The surface this binder covers belongs to RimI, the ribosomal protein S18 acetylase, here from Actinomycetes; the enzyme acetylates the N-terminus of ribosomal protein S18. The patch combines one face of a helix, the edges of nearby strands and the loops that flank them. It is mostly greasy, with small alanines along the helix, but charged residues of both signs sit among them. The binder is a 67-residue helical minibinder. Every structure and every effect on binding described here is computed, taken from a prediction model's own assessment of the interface, and none is measured.

Target sequence: MSDQIIDVFKADRLDAAARLFVSVFNAEPWNDRWSEASVRARLADVVATPGFVGVALQAGQDLHGFAIGHTEQWFTGRHFLLQEMCVRTDLQRQGVGAALLDALEARLVDVEQIYLLTEQDGAARRGAAQRFYERCGFRAARRTGVMTKRIPPMP

Starting binder sequence: SRPVLEAAKAELRRAYEEVKASGSPEVIERAREIIRSMAARYGPGLTPAEREEVIQAQLEVISAMLQ

Predicted structure:
């Protein structure tokens, strides 16, 4: 209990973060198909992004959660894109996510807003992430959406 | 400045001890409000290095909220 410490997310945590990410996002309700290698590559890209900021909940050698992203320059000021947010499944709904966001915000300097992409399918279980972020002060954007275009695979 | 830094750290130390003594929702919310206010209240008087010390103390308070 007293061993859980929130600190900065350091690159030497990438292997532990990848294992945690797989255990969370390959399970219900997300049911992704990440390998540890693909997660590690994803997280390494985030860490290497200019403006990277991250925090982690550590318990000894274990990683119980993390929040990572990067700052971006905008014409009104700086924005932070929260790229990955992960809490060990059995620790969810115990305030860990809110604590990670509090810690992240404490580290953001001259940032006027945080934004993120999350699922909004409307199903009760799928909407849990949106409800969590709303409790933390986020609001769904009213005038901004996501546009996608498929790039066909090379022959 | 050193006096601004010490005042900020003293306030965070008191918040830390209060959270450790009681995990009540009221105590935790007070500590969160203190944390959210630190940049506006103390930031103008802190060097970048002093700001990092304050942030570390804030992380200790937040960590205590999870205990």
């Amino acid at each position: 209990m007293s061993d859980q410490i929130i600190d900065v997310f350091k690159a030497d945590r990438l292997d532990a973060a990848a294992r945690l990410f797989v255990s969370v996002f390959n399970a219900e309700p997300w049911n992704d198909r990440w390998s540890e290698a693909s997660v590690r590559a994803r997280l390494a890209d985030v860490v290497a992004t200019p403006g990277f900021v991250g925090v982690a909940l550590q318990a000894g050698q274990d990683l119980h959660g993390f929040a990572i992203g990067h700052t971006e320059q905008w014409f009104t000021g700086r924005h932070f894109l929260l790229q990955e947010m992960c809490v060990r499944t059995d620790l969810q709904r115990q305030g860990v996510g809110a604590a990670l966001l509090d810690a992240l915000e404490a580290r953001l300097v001259d940032v006027e807003q945080i934004y993120l992409l999350t699922e909004q399918d409307g199903a009760a279980r799928r909407g849990a992430a949106q409800r969590f972020y709303e409790r933390c002060g986020f609001r769904a954007a009213r005038r901004t959406g996501v546009m996608t275009k498929r790039i066909p695979p090379m022959p | 400045s050193r006096p601004v830094l010490e005042a900020a750290k003293a306030e965070l130390r008191r918040a830390y001890e209060e959270v450790k003594a009681s995990g009540s929702p009221e105590v935790i919310e007070r500590a969160r409000e203190i944390i959210r206010s630190m940049a506006a209240r103390y930031g103008p008087g802190l060097t970048p290095a002093e700001r990092e010390e304050v942030i570390q103390a804030q992380l200790e308070v937040i960590s205590a909220m999870l205990q």

On the target, the helix contributes Val96, Ala99, Asp102, Ala103, Glu105, Ala106 and Arg107. The strands add Ile5 to Val8, Val55 and Leu57, and the loops add Asp3, Gln4, Gln94, Gly95, Leu108 and Val109.

The binder meets this patch mainly with its third helix. Binder Leu59, Ile62 and Leu66 lie against the greasy parts, Ile55 rests on Arg107, and Glu52 forms a salt bridge with Arg107. The side chains of Ser63 and Gln67 hydrogen-bond to target backbone, at Ile6 and at Ser2 and Gln4 respectively. From the second helix, Arg32 forms a salt bridge with Asp102. This starting design is the first running best.

### Variant 1: positions 62 and 63

The edit is p.Ile62Asp/p.Ser63Thr, on the third helix. Ile62 packs against target Ile6, Ala99, Asp102 and Ala103, while the Ser63 side chain hydrogen-bonds to the backbone of Ile6.

Computed binding goes down sharply, and the running best stays. The model settles on no reliable placement, so there are no new contacts to read. A likely factor is that Asp62 brings a negative charge to a greasy site beside the target's own Asp102.

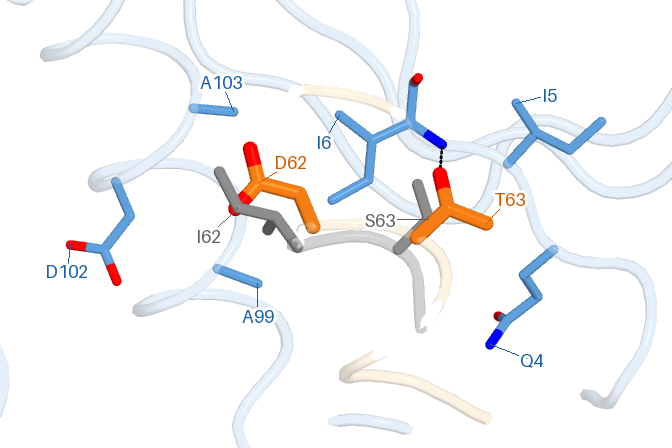
Close-up of p.Ile62Asp/p.Ser63Thr with target Gln4, Ile5, Ile6, Ala99, Asp102 and Ala103; old side chains are gray, new ones orange and target residues blue. Dashes in these pictures mark polar contacts in a single prediction; a bond that most other predictions lack is treated as absent in the text.

### Variant 2: positions 32, 56, 59 and 66

Here the edit is p.Arg32Phe/p.Gln56Ala/p.Leu59Arg/p.Leu66Val. Arg32 pairs with Asp102, Gln56 only grazes Asp7, Leu59 packs on Ala103, and Leu66 fills a pocket made by Ile6, Leu57, Val96 and Ala99.

Down goes computed binding, again by a large margin, and the edit is dropped. No trustworthy pose remains. Loss of the positive charge facing Asp102 may contribute, but four edits together cannot be separated.

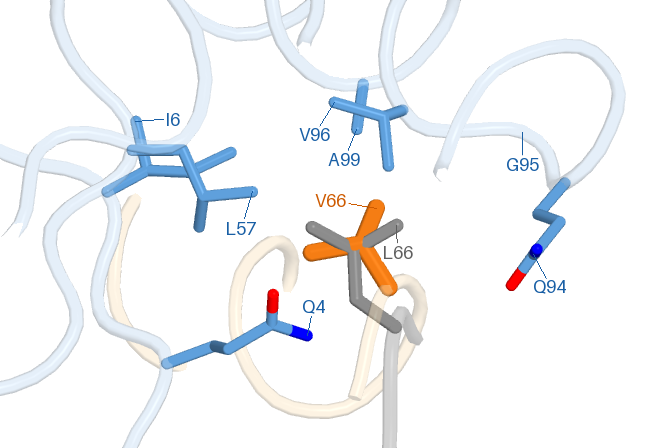
Close-up of p.Leu66Val, laid onto the earlier design's pose, with target Gln4, Ile6, Leu57, Gln94, Gly95, Val96 and Ala99.

### Variant 3: positions 59 and 66

The edit p.Leu59Gly/p.Leu66Ile changes two greasy contacts of the third helix: Leu59 on Ala103, and Leu66 on Ile6, Leu57, Val96 and Ala99.

The variant falls short of the running best, with computed binding going down plainly, though less than in the two variants before it. Gly59 has no steady target contact. Ile66 touches Leu57, Gly95 and Val96 but no longer Ile6 or Ala99. The lost greasy contact probably matters, though the share of each edit is unknown.

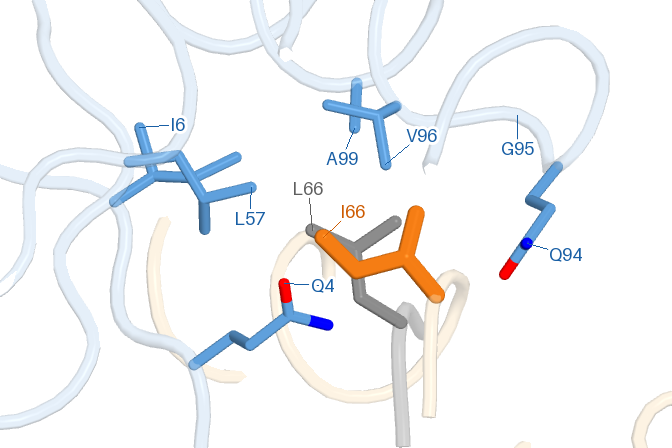
Close-up of p.Leu66Ile with target Gln4, Ile6, Leu57, Gln94, Gly95, Val96 and Ala99.

### Variant 4: position 62

A single edit, p.Ile62Leu, exchanges one greasy side chain for another of the same size and different branching. Ile62 packs against Ile6, Ala99, Asp102 and Ala103.

Computed binding goes up, and this variant becomes the running best. Leu62 keeps Ala99, Asp102 and Ala103 but loses Ile6. Elsewhere, the side chain of binder Arg51 gains a hydrogen bond to the backbone of Leu108. The gain belongs to the one edit, yet these mixed contact changes do not clearly explain it.

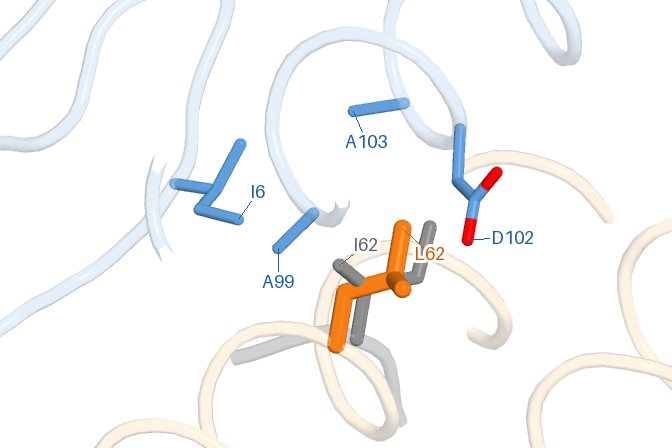
Close-up of p.Ile62Leu with target Ile6, Ala99, Asp102 and Ala103.

### Variant 5: positions 32 and 52

Two charged residues change in p.Arg32Met/p.Glu52Gln. Arg32 forms a salt bridge with Asp102, and Glu52 forms one with Arg107.

The result is a large drop in computed binding, so Arg32 and Glu52 stay. No dependable pose is available. Both edits replace a charge that faces its opposite with a neutral side chain, which is the likeliest reason, though either could dominate.

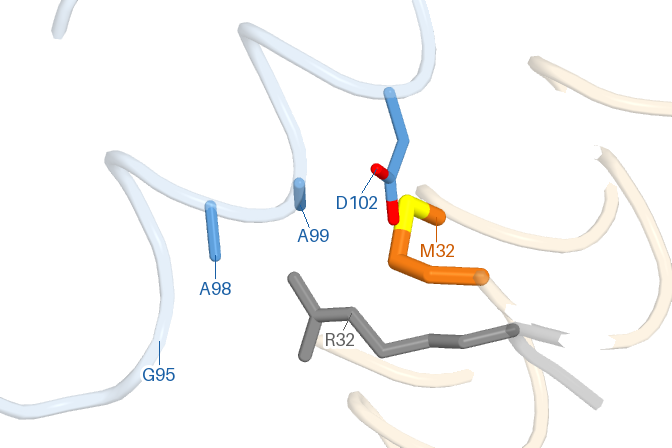
Close-up of p.Arg32Met, laid onto the earlier design's pose, with target Gly95, Ala98, Ala99 and Asp102.

### Variant 6: position 66

The lone edit is p.Leu66Asn, near the end of the third helix. Leu66 packs on Ile6, Leu57, Val96 and Ala99, and its backbone hydrogen-bonds to Gln4.

Computed binding goes down a long way, and Leu66 is kept. The pose is too uncertain to describe. Because nothing else changes, the loss traces to this position: a polar amide is probably a poor substitute for leucine among greasy neighbors.

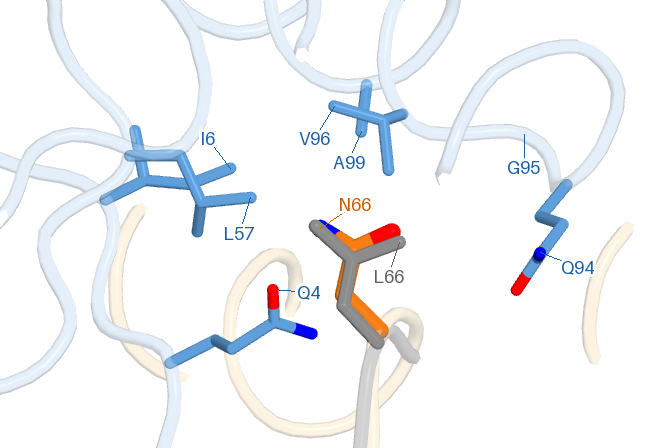
Close-up of p.Leu66Asn, laid onto the earlier design's pose, with target Gln4, Ile6, Leu57, Gln94, Gly95, Val96 and Ala99.

### Variant 7: positions 52 and 62

In p.Glu52Gln/p.Leu62Ile, the first edit affects the salt bridge with Arg107. The second returns position 62 to its starting residue, replacing a leucine that packs on Ala99, Asp102 and Ala103.

Against the running best, computed binding goes down strongly, and neither edit is carried forward. The model again offers no firm pose. Removing the negative charge opposite Arg107 may well contribute, but the pair leaves the cause open.

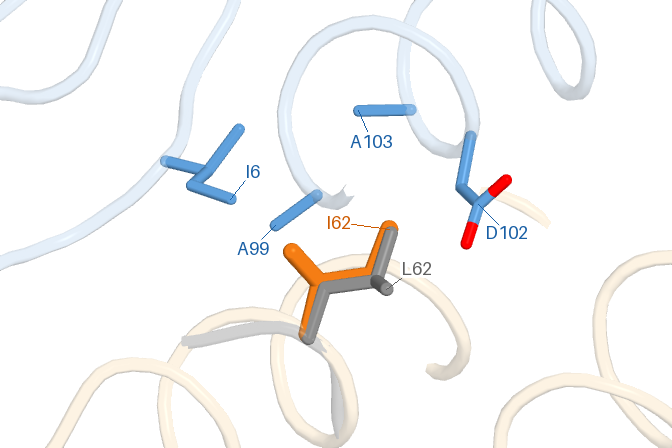
Close-up of p.Leu62Ile, laid onto the earlier design's pose, with target Ile6, Ala99, Asp102 and Ala103.

### Variant 8: position 59

The edit p.Leu59Phe puts a larger, aromatic side chain where Leu59 packs on Ala103 alone.

Computed binding goes up, making this the running best. Phe59 reaches Ile6, Asp7, Ala103 and Arg107, while the Arg51 hydrogen bond to the backbone of Leu108 disappears. The wider contact of the bigger ring likely outweighs that loss.

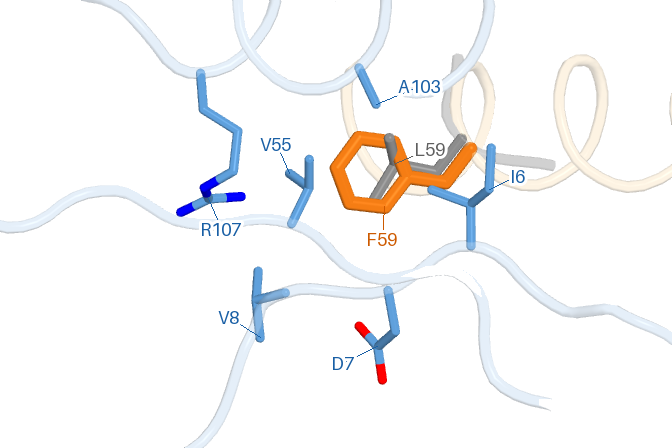
Close-up of p.Leu59Phe with target Ile6, Asp7, Val8, Val55, Ala103 and Arg107.

### Variant 9: positions 32, 55, 58 and 63

The edit is p.Arg32Trp/p.Ile55Thr/p.Gln58Met/p.Ser63Ile. Arg32 now joins its salt bridge with Asp102 to a side-chain hydrogen bond with the backbone of Gly95. Ile55 packs on Ala106 and Arg107, Gln58 makes slight contact with Ala106, and the Ser63 side chain hydrogen-bonds to the backbone of Ile6.

A steep fall in computed binding follows, and the running best is unchanged. No pose can be trusted. Tryptophan cannot replace arginine's charge opposite Asp102, one plausible reason among several.

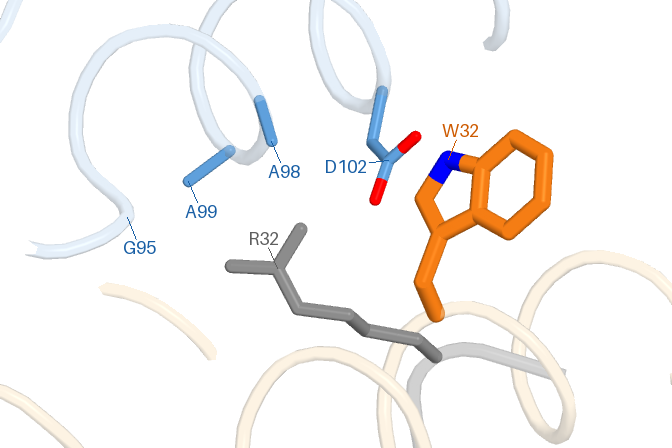
Close-up of p.Arg32Trp, laid onto the earlier design's pose, with target Gly95, Ala98, Ala99 and Asp102.

### Variant 10: positions 36, 52, 55 and 66

This variant carries p.Arg36Leu/p.Glu52Leu/p.Ile55Val/p.Leu66Phe. Arg36 lies at the margin of Asp102, Glu52 pairs with Arg107, and Ile55 packs on Ala106 and Arg107. Leu66 packs on Ile6, Leu57, Val96 and Ala99, with its backbone hydrogen-bonded to Gln4.

Computed binding goes down greatly, and all four edits are discarded. With no reliable pose, the contacts offer no explanation. The loss of Glu52's charge opposite Arg107 is a reasonable suspect, but it is not isolated.

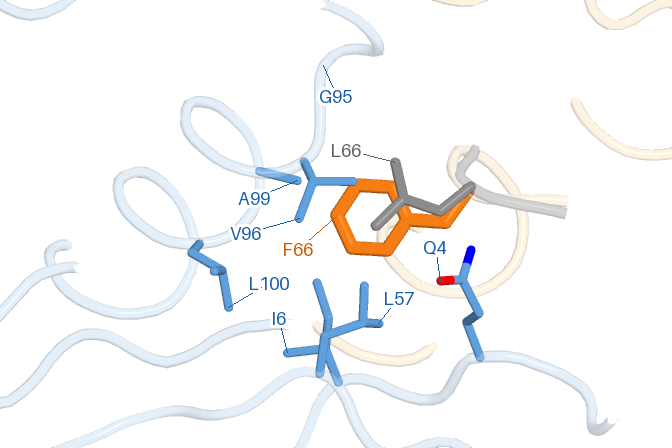
Close-up of p.Leu66Phe, laid onto the earlier design's pose, with target Ile6, Leu57, Val96, Ala99 and other nearby residues.

### Variant 11: positions 29 and 39

Both edits in p.Glu29Arg/p.Ala39Arg fall on the second helix, at residues with no steady target contact.

The running best changes hands here, as computed binding goes up. Arg39 now hydrogen-bonds through its side chain to the backbone of Glu105 and Leu108, whereas Arg29 still touches nothing steadily. The new hydrogen bonds are the likeliest source of the gain, although Arg29 is not tested separately.

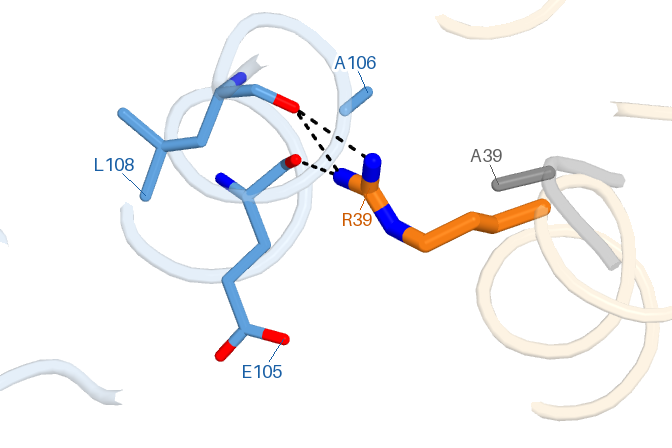
Close-up of p.Ala39Arg with target Glu105, Ala106 and Leu108.

### Variant 12: positions 36 and 66

The edit is p.Arg36Lys/p.Leu66Asn. In the running best, Arg36 both packs on Asp102 and forms a salt bridge with it. Leu66 keeps its greasy contacts with Ile6, Leu57, Val96 and Ala99 and its backbone hydrogen bond to Gln4.

Computed binding goes down heavily, so both original residues remain. This time the pose is readable. Lys36 keeps the salt bridge but not the packing; Asn66 keeps the backbone hydrogen bond but loses every greasy contact, and Leu62 no longer packs on Ile6. The missing greasy contact at 66 is a likely cause, in line with the same edit made alone.

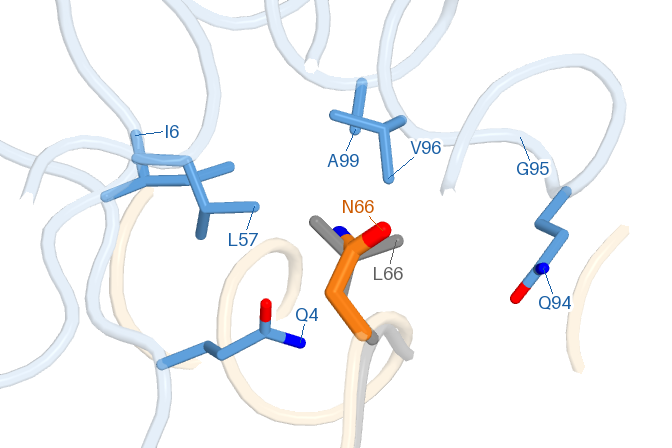
Close-up of p.Leu66Asn with target Gln4, Ile6, Leu57, Gln94, Gly95, Val96 and Ala99.

### Variant 13: positions 39 and 62

With p.Arg39Ala/p.Leu62Ile, both positions return to their starting residues. Arg39 hydrogen-bonds to the backbone of Glu105 and Leu108, and Leu62 packs on Ile6, Ala99, Asp102 and Ala103.

Computed binding goes down, plainly but not drastically, and the running best holds. Ala39 has no steady contact, while Ile62 touches the same target residues as Leu62. The visible loss is therefore Arg39's hydrogen bonding; the contacts show no cost for Ile62, but do not rule one out.

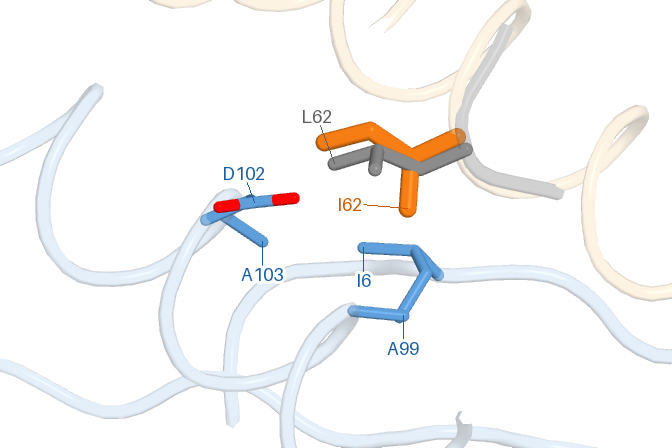
Close-up of p.Leu62Ile with target Ile6, Ala99, Asp102 and Ala103.

### Variant 14: position 32

Only p.Arg32Met is made, at the residue that forms the salt bridge with Asp102.

Computed binding goes down by a large amount, and Arg32 stays. Met32 packs on Ala98, Ala99 and Asp102, so contact is not absent. However, the salt bridge is gone, Leu62 loses Asp102 and Leu66 loses Ala99. Greasy contact apparently cannot make up for the missing positive charge.

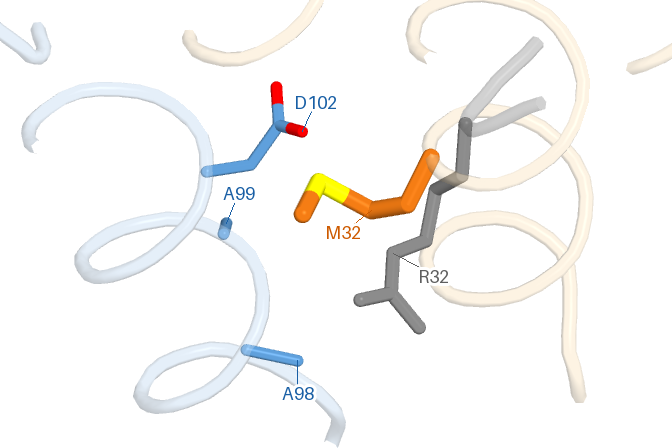
Close-up of p.Arg32Met with target Ala98, Ala99 and Asp102.

### Variant 15: positions 39, 51, 66 and 67

The edit is p.Arg39Ala/p.Arg51Met/p.Leu66Ile/p.Gln67Phe. Arg39 hydrogen-bonds to the backbone of Glu105 and Leu108, and Arg51 to that of Ala106. Leu66 has its greasy contacts and its backbone hydrogen bond to Gln4. Gln67 packs on Asp3 and hydrogen-bonds through its side chain to the backbone of Gln4.

Computed binding goes down severely, and nothing is carried forward. Ala39 and Met51 make no steady contact. Ile66 packs on the same residues as Leu66 but without the backbone hydrogen bond, Phe67 packs on Met1 and Gln4, and Leu62 loses Ile6. The combined loss of hydrogen bonds probably weighs most, with no single edit identifiable as the cause.

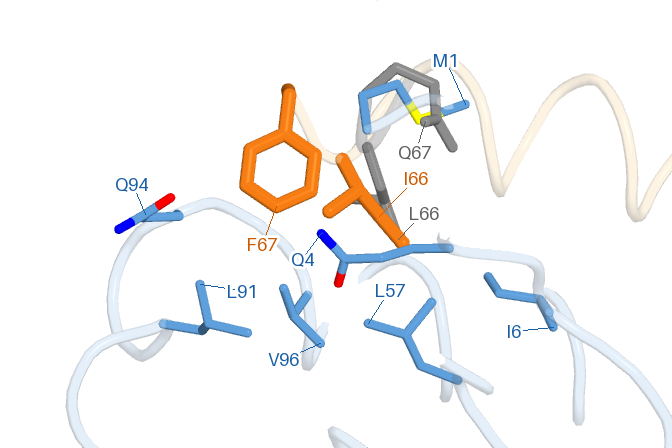
Close-up of p.Leu66Ile/p.Gln67Phe with target Met1, Gln4, Ile6, Leu57, Leu91, Gln94 and Val96.

### Variant 16: positions 35, 41, 59 and 60

The edit is p.Ile35Val/p.Arg41Lys/p.Phe59Tyr/p.Glu60Lys. Only Phe59 has steady target contacts, packing on Ile6, Asp7, Ala103 and Arg107.

Computed binding goes up, and the variant becomes the running best. Tyr59 keeps all of Phe59's packing and adds side-chain hydrogen bonds to Arg107 and to the backbone of Ala103. Val35, Lys41 and Lys60 still lack steady contact. The added hydroxyl offers the clearest explanation, but the other three edits may contribute.

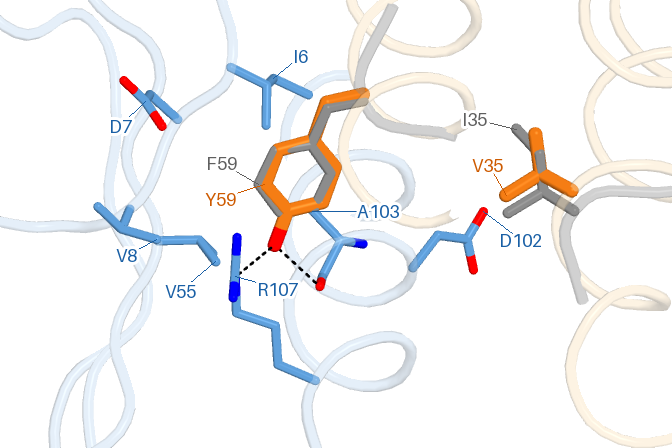
Close-up of p.Phe59Tyr/p.Ile35Val with target Ile6, Asp7, Val8, Val55, Asp102, Ala103 and Arg107.

### The best design

Variant 16 is the overall best, with computed binding far above that of the starting design and a confidently predicted interface.

Final binder sequence: SRPVLEAAKAELRRAYEEVKASGSPEVIRRAREIVRSMRAKYGPGLTPAEREEVIQAQYKVLSAMLQ

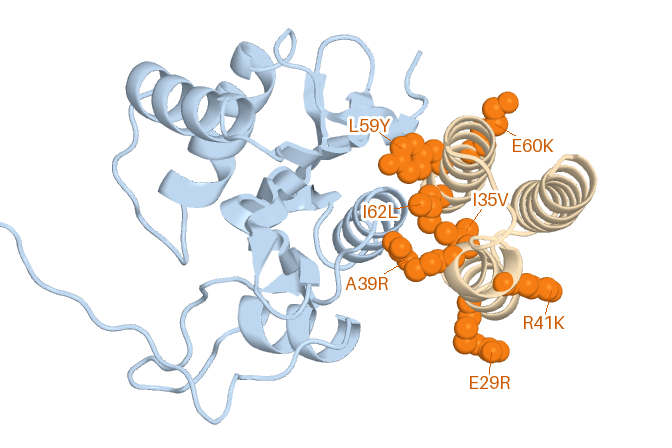
The whole final complex, with the target pale blue, the binder pale orange and the side chains that differ from the start shown as orange spheres.

### What this target wants from a binder

The predictions favor a greasy core framed by matched charges. At position 62, leucine is preferred to isoleucine in the one direct comparison. Position 66 favors leucine: asparagine alone is very costly, while valine, isoleucine and phenylalanine appear only in losing combinations. Position 59 favors a large aromatic side chain; phenylalanine improves on leucine by itself, and tyrosine adds hydrogen bonds in a variant that also carries other edits.

Around that core, position 32 needs arginine's positive charge opposite Asp102, as the methionine edit alone shows. Glutamate at 52 suits Arg107, and every variant that neutralizes it loses heavily, though always alongside other edits. Arginine at 39 is favored for reaching the backbone of Glu105 and Leu108, with similar doubt. Arg36, Arg51, Ile55, Ser63 and Gln67 also make contacts worth keeping, but their separate value is untested.

What the predictions advise against is removing charge opposite Asp102 or Arg107, or placing a polar side chain at 66. An acidic residue at 62 also looks unwise, though it is seen only in combination.